The surface this nanobody covers is a patch of strands, rich in hydrophobic side chains and bordered by polar loops, on a CENP-V/GFA domain-containing protein from Pleosporales. All structures here are models, and every effect on binding is an estimate that no experiment has tested.

Target: MATEGKGNCNCGSITVMLPTMPSQSLLCHCSNCRRAGSAPFTVNYYLELSSIQIQDSKGSLKTYVDSNTRSGNTIYRKFCGDCGSPVMTLNSPNAEKVILKGGLFDHMPEPGLEFHEGDKMPWMKVVKAGGEEKAKV

Starting nanobody: QVQLQESGGGLVQPGGSLRLSCAASGSISGFDFVGWYRQPPGKQREWVATIFDDGHLYYADSVKGRFAISRDNAKNTVYLQMNDLKPEDTAVYYCNAWKGSRGSWGQGTQVTVSS

Structure prediction before any mutation:
Amino acid sequence: MATEGKGNCNCGSITVMLPTMPSQSLLCHCSNCRRAGSAPFTVNYYLELSSIQIQDSKGSLKTYVDSNTRSGNTIYRKFCGDCGSPVMTLNSPNAEKVILKGGLFDHMPEPGLEFHEGDKMPWMKVVKAGGEEKAKV
Amino acid sequence: QVQLQESGGGLVQPGGSLRLSCAASGSISGFDFVGWYRQPPGKQREWVATIFDDGHLYYADSVKGRFAISRDNAKNTVYLQMNDLKPEDTAVYYCNAWKGSRGSWGQGTQVTVSS
Repeated sequence: MATEGKGNCNCGSITVMLPTMPSQSLLCHCSNCRRAGSAPFTVNYYLELSSIQIQDSKGSLKTYVDSNTRSGNTIYRKFCGDCGSPVMTLNSPNAEKVILKGGLFDHMPEPGLEFHEGDKMPWMKVVKAGGEEKAKV
Repeated sequence: QVQLQESGGGLVQPGGSLRLSCAASGSISGFDFVGWYRQPPGKQREWVATIFDDGHLYYADSVKGRFAISRDNAKNTVYLQMNDLKPEDTAVYYCNAWKGSRGSWGQGTQVTVSS
């Protein structure tokens, strides 16, 4: 049975529902992602916007138009204006797919790919619990 | 299930160029994004470049300005044009095509930059 996903921003004013949680996540170590999430990386899912149910009855979702990116592309960072939680990023104003932020969910699957490993903090190591039979002592 | 085949690797002198190809057995336009990764001798595989289905391009800092990723949907192929090659670009290069929540890897192609 596929597992539904329910996520929320820290204050709860924005909720996100997925019919099925992704089986793998995407990690980005770039400086833009670190600053946006205040963490050494971000956890992401690249999904159809139409597959995501977003509840925002209070109008808390705000957009920062970010033109100061590593790629030079303008991106649209959506976050909760009440609590600051990152919610999703769009590559264009009319994007059909979104980069959903995994921190909204209590469960985050292991990463399937990483981006910008050259920016990874030297004290960080991604270890996959199920993919390696190395001793976990 | 899509099969990916890399080609175009070889031995080249510093400053030279190579063009890698990643040919898909099915439609490349059906993937969310396709990327190139490389594994230098004795090191972990690292990200190089990605092209998204909407056409956006992203590059690792170490290759930006020297490498160019592109896609030809009619040929179901993604390319990596590598210019101004340096010894540190020596690696096995892999492509990955991502759809939904999983990726498919090719077998890799060796690039050796040596004088």

On the target, the strands present L26, Y46, K97, L113 and F115, while the loops supply S23, Q24, R70, S71, N73 and N91. Numbering runs sequentially along each chain, without an antibody scheme. Every replacement is in the nanobody, and each mutant is compared with the template, the best design so far.

## Position 102

Q: What does R102->K do in CDR3?

A: It comes out level in the prediction. Arginine and lysine are both long and positive, and each only grazes target Q24. The starting sequence remains the template.

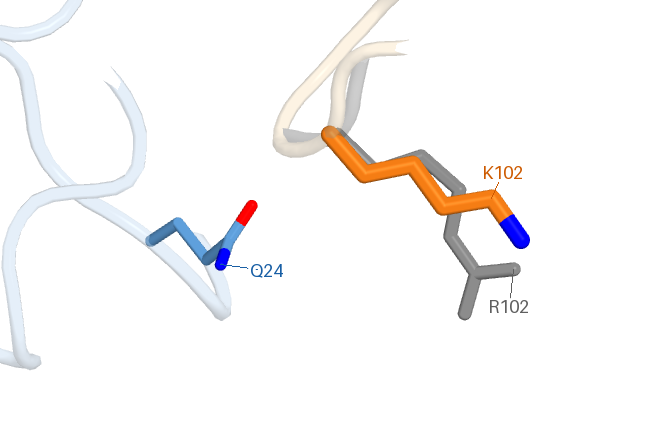
R102->K beside target Q24, with the old side chain gray, the new one orange and target residues blue, as in all the close-ups. Dashes in these pictures mark polar contacts in a single prediction; a bond that most other predictions lack is treated as absent in the text.

## Positions 59 and 101

Q: How does Y59->S + S101->Q fare?

A: The prediction is a tie, and neither is kept. CDR2 position 59 skims target H116 either way. In CDR3, Q101 gives up serine's side-chain hydrogen bond to target S23 but keeps the backbone one, which suggests that the serine hydroxyl is dispensable.

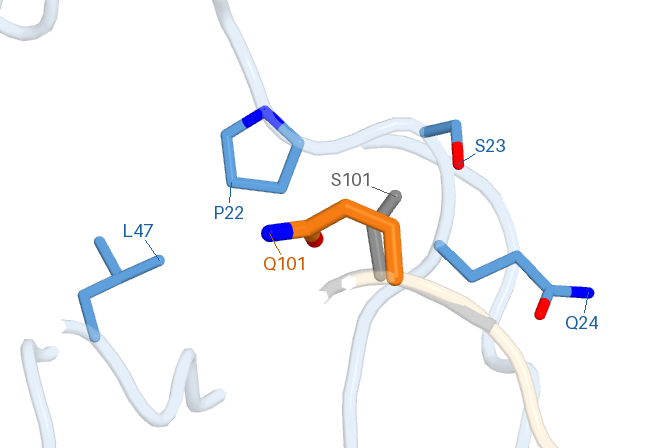
S101->Q near target P22, S23 and Q24.

## Positions 33 and 57

Q: What follows from F33->R + L57->E?

A: This mutant comes out far behind in the prediction and is dropped. In the template, F33 of CDR1 rests against target L26, Y46, L113 and F115, while L57 of CDR2 brushes S71 and N73. The mutant cannot be placed reliably, so its contacts are unknown. A charge among hydrophobic side chains is a likely cause, though E57 may contribute.

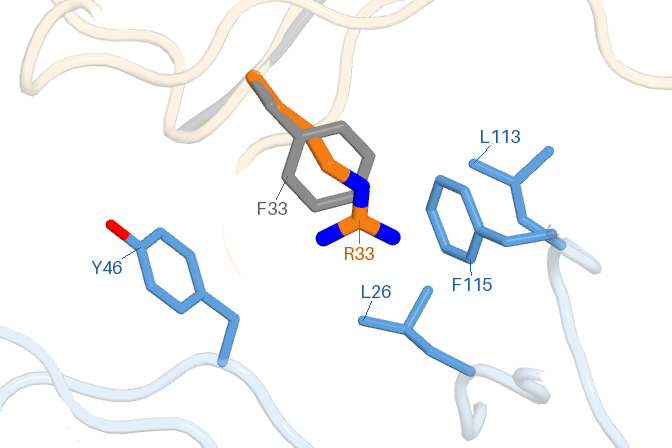
F33->R laid onto the template's pose, among target L26, Y46, L113 and F115.

## Positions 52 and 101

Q: Does F52->Y + S101->G change the picture?

A: The mutant draws level in the prediction, so the template stands. Tyrosine at CDR2 position 52 meets target Y46 as phenylalanine does. G101 loses serine's side-chain contacts, yet the CDR3 backbone still bonds to target S23 and now reaches Q24, so this edge seems to be held largely through the main chain.

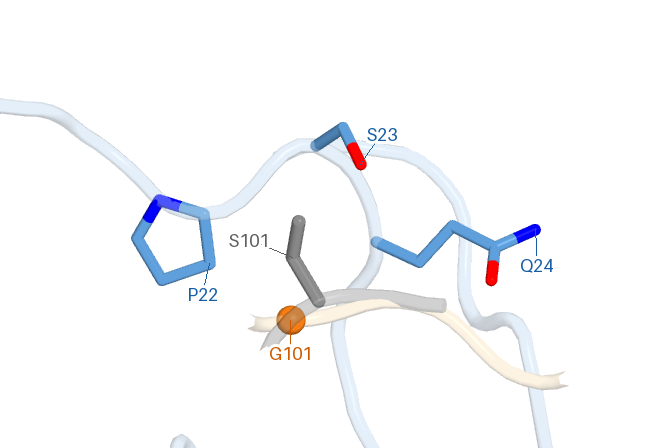
S101->G alongside target P22, S23 and Q24.

## Position 100

Q: What is the effect of G100->D in CDR3?

A: It comes out ahead in the prediction and becomes the template. Glycine lies at the fringe of target Y46, aspartate at the fringe of S23, and the neighboring nanobody S101 loses its side-chain bond to S23. These contacts do not explain the gain. Replacing a flexible glycine may steady the loop.

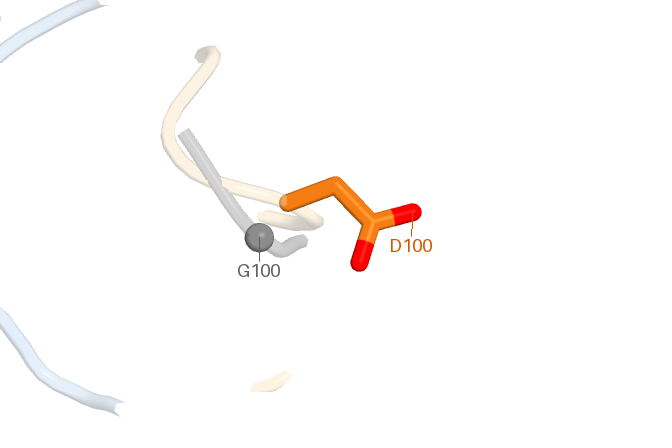
G100->D, with no target residue near enough to be drawn.

## Positions 96 and 103

Q: Where does N96->L + G103->E leave CDR3?

A: Ahead in the prediction, and both replacements join D100 in the template. Position 96 still lies against target L113, now with a hydrophobic side chain to match. E103 hydrogen-bonds to target Q24, which glycine only skirts. Elsewhere, nanobody D54 gains a bond to target N91, while F33 loses contact with Y46. Either replacement could account for the gain.

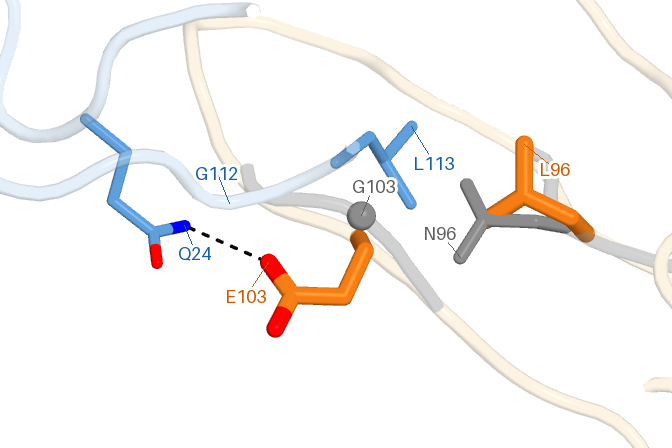
N96->L + G103->E with target Q24, G112 and L113.

## Position 33

Q: What happens with F33->Y alone?

A: It falls far behind in the prediction and is discarded. Both rings contact target L26, L113 and F115, so the contacts alone give no reason. The only chemical difference is a hydroxyl, which may crowd this hydrophobic site or be shielded from water without finding a partner.

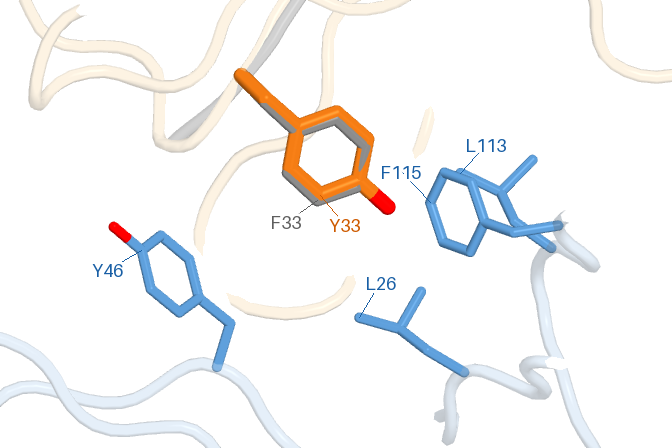
F33->Y amid target L26, Y46, L113 and F115.

## Positions 33 and 59

Q: How does F33->N + Y59->E compare?

A: The pair comes out far behind in the prediction, leaving the template as it is. Small, polar N33 gives up the ring's packing and retains only a faint contact with target L113. Nanobody Y37 also loses L113, and E103 loses its bond to Q24. Position 59 remains marginal to target H116, so N33 is the likelier cause, though it is not tested alone.

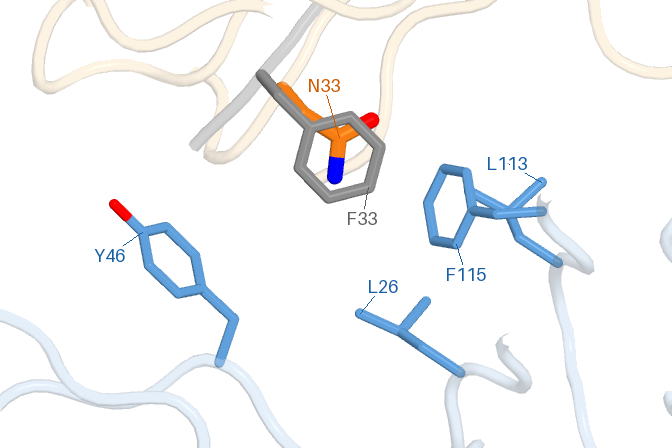
F33->N facing target L26, Y46, L113 and F115.

## Positions 58 and 103

Q: What comes of Y58->F + E103->Q?

A: The prediction puts it even with the template, which stays. The CDR2 ring at 58 lies against target S71 with or without its hydroxyl. Q103 keeps the hydrogen bond to target Q24 and adds one to the G112 backbone, so position 103 appears not to need a charge.

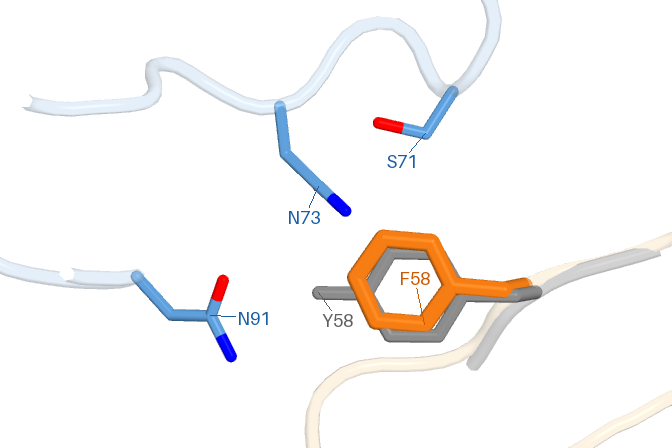
Y58->F near target S71, N73 and N91.

## Positions 32 and 33

Q: How does CDR1 respond to D32->E + F33->I?

A: The result is a draw in the prediction, and neither is adopted. E32 preserves aspartate's contact with target Y46 and its salt bridge to K97. I33 reaches target L26, Y46 and F115 only lightly, a looser fit than the ring's. Set beside arginine, tyrosine and asparagine, it suggests that being nonpolar matters more here than being aromatic.

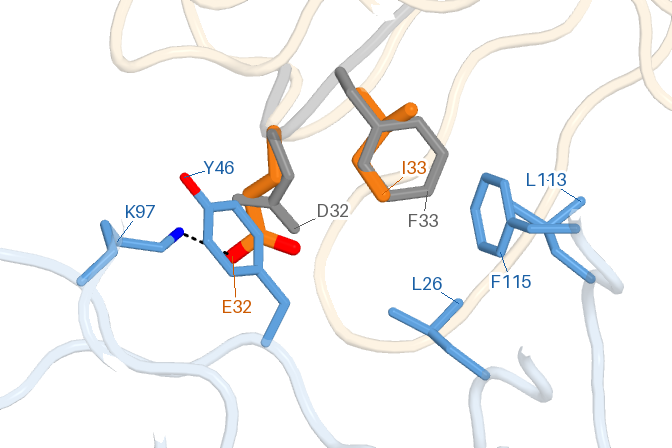
D32->E + F33->I with target L26, Y46, K97, L113 and F115.

## Positions 53 and 54

Q: What does D53->W + D54->E do in CDR2?

A: It lands far behind in the prediction and is set aside. D53 hydrogen-bonds to target Y46 and forms a salt bridge with K97, whereas W53 merely leans on K97. E54 keeps the bond to target N91 and picks up Y46. Losing the charge pair is a plausible cause, although the added bulk of either replacement may also count.

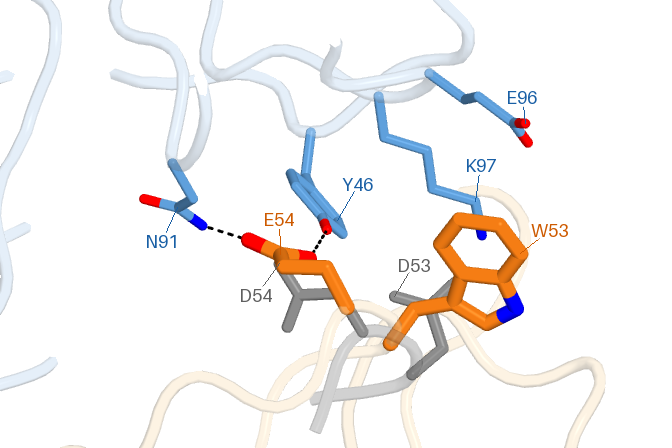
D53->W + D54->E beside target Y46, N91 and K97.

## Positions 100 and 103, glutamate and glycine

Q: What about D100->E + E103->G?

A: This mutant comes out behind in the prediction and is not kept. Neither new residue holds a lasting contact with the target. D100's light touch on target S23 goes, as do the bonds from E103 and the S101 backbone to Q24. A looser hold on that target loop may be responsible, but the two replacements cannot be separated.

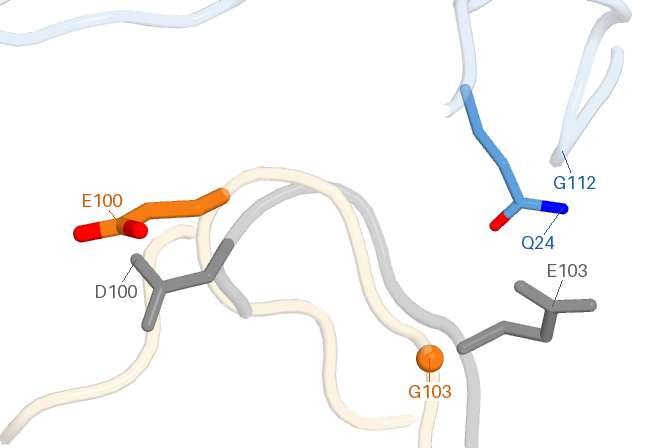
D100->E + E103->G near target Q24 and G112.

## Positions 100 and 103, asparagines

Q: And D100->N + E103->N?

A: Here the prediction is level, so D100 and E103 stay. N100 grazes target S23 as aspartate does, and N103 trades the bond to Q24 for one to the G112 backbone. Both negative charges go at no evident cost, suggesting that neutral polar side chains serve equally well.

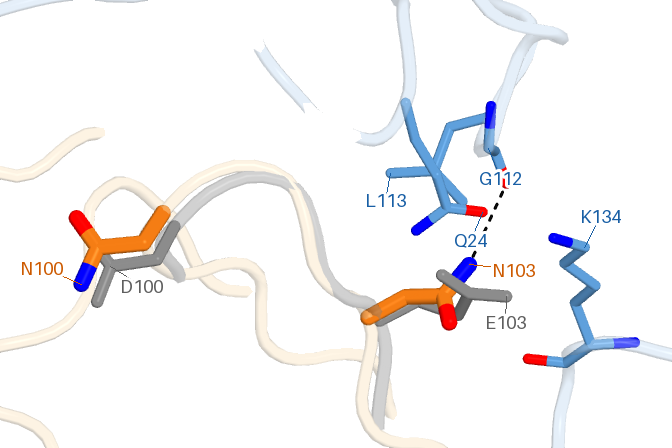
D100->N + E103->N with target Q24, G112 and L113.

## Position 32

Q: What does D32->F bring to CDR1?

A: It comes out behind in the prediction, and aspartate is retained. The ring lies against target Y46 and K97, and nanobody F33 regains Y46, but the salt bridge to K97 disappears. Since glutamate keeps that bridge in a mutant that ties, negative charge seems worth more here than extra packing.

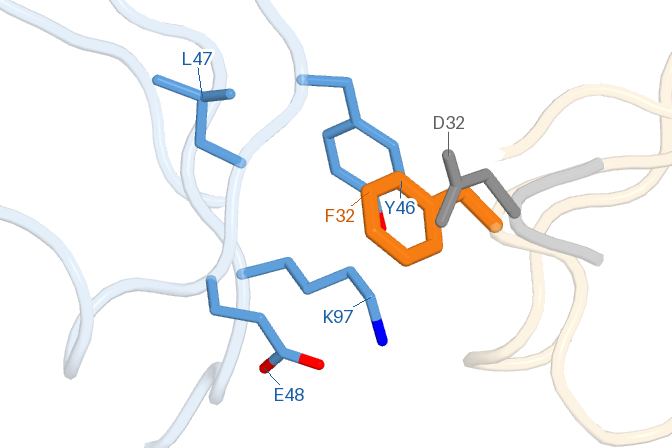
D32->F next to target Y46 and K97.

## Positions 52 and 56

Q: How does F52->W + H56->Y fare in CDR2?

A: The pair comes out ahead in the prediction, and both enter the template. Where phenylalanine meets only target Y46, the larger tryptophan also reaches I99 and F115. Y56 keeps histidine's contact with target N73 and extends to N91. Broader coverage probably explains the gain, with the credit undivided between the two rings.

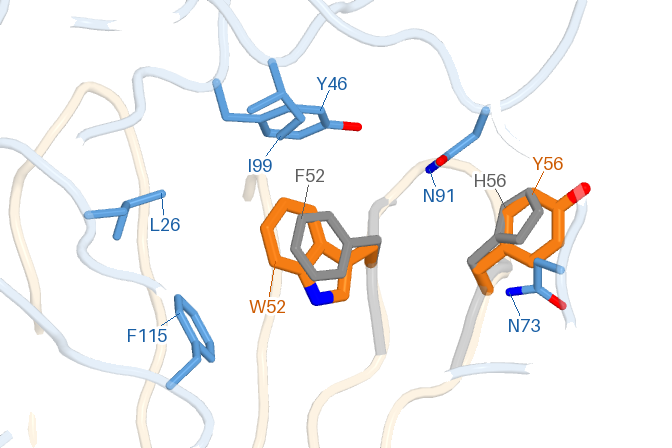
F52->W + H56->Y against target Y46, N73, N91, I99 and F115.

## Position 96

Q: What is the effect of L96->F in CDR3?

A: Phenylalanine comes out behind in the prediction, so leucine stays. Both contact target L113, but the bigger ring gains no new partner, and nanobody W52 loses I99. The extra bulk may shift the fit across the strands.

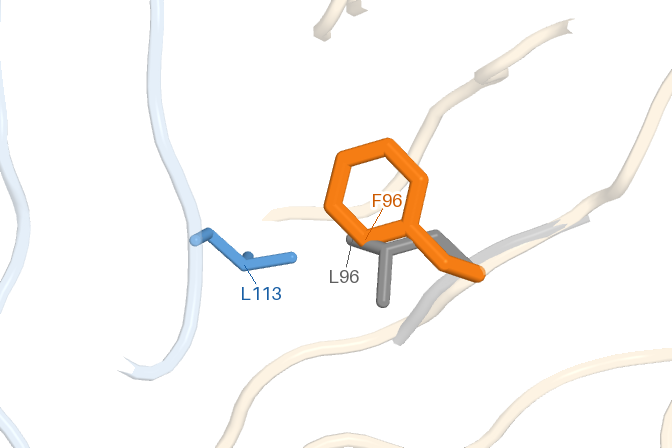
L96->F beside target L113.

## Positions 52 and 103

Q: What happens with W52->F + E103->G?

A: These reversions put the mutant behind in the prediction, and the template is unchanged. F52 keeps target Y46 but lets go of I99 and F115. G103 cannot make glutamate's bond to target Q24, and the S101 backbone loses its bond there too. Both losses are plausible causes, and neither is isolated.

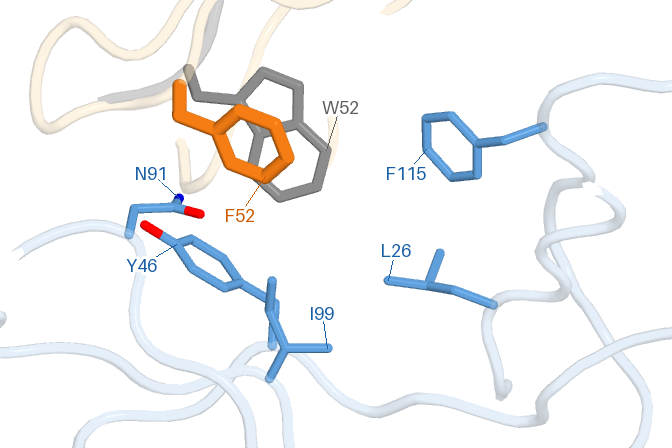
W52->F with target L26, Y46, N91, I99 and F115.

## What this target wants

The best design carries F52->W + H56->Y + N96->L + G100->D + G103->E. It comes out far ahead of the start in the prediction, with a confidently modeled interface.

Final nanobody: QVQLQESGGGLVQPGGSLRLSCAASGSISGFDFVGWYRQPPGKQREWVATIWDDGYLYYADSVKGRFAISRDNAKNTVYLQMNDLKPEDTAVYYCLAWKDSRESWGQGTQVTVSS

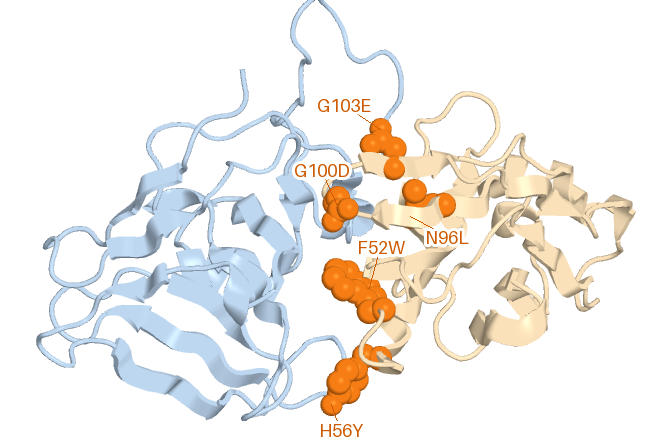
The whole final complex, with the target pale blue, the nanobody pale orange and the side chains that differ from the start as orange spheres.

The predictions favor hydrophobic cover for the target's strands. Nanobody F33 meets L26, L113 and F115, W52 spans Y46, I99 and F115, and L96 lies against L113. Nanobody Y37, W47, W98 and W105 complete this cover, although none is varied here.

Around that core, the models favor acidic side chains at nanobody positions 32 and 53, facing target K97, and aromatic ones at 56 and 58, along S71, N73 and N91. Nanobody D61 and K64, also unvaried, hold target R70. In CDR3, the favored designs have aspartate or asparagine at 100 and a polar side chain at 103 that can bond to target Q24 or G112. Positions 101 and 102 tolerate the replacements tried.

The predictions argue against polar or charged groups at 33, even a single added hydroxyl, against trading the acids at 32 and 53 for aromatic rings, and against phenylalanine at 96. Glycine at 103 also looks unfavorable, though that evidence, like the evidence at 53, comes only from paired replacements.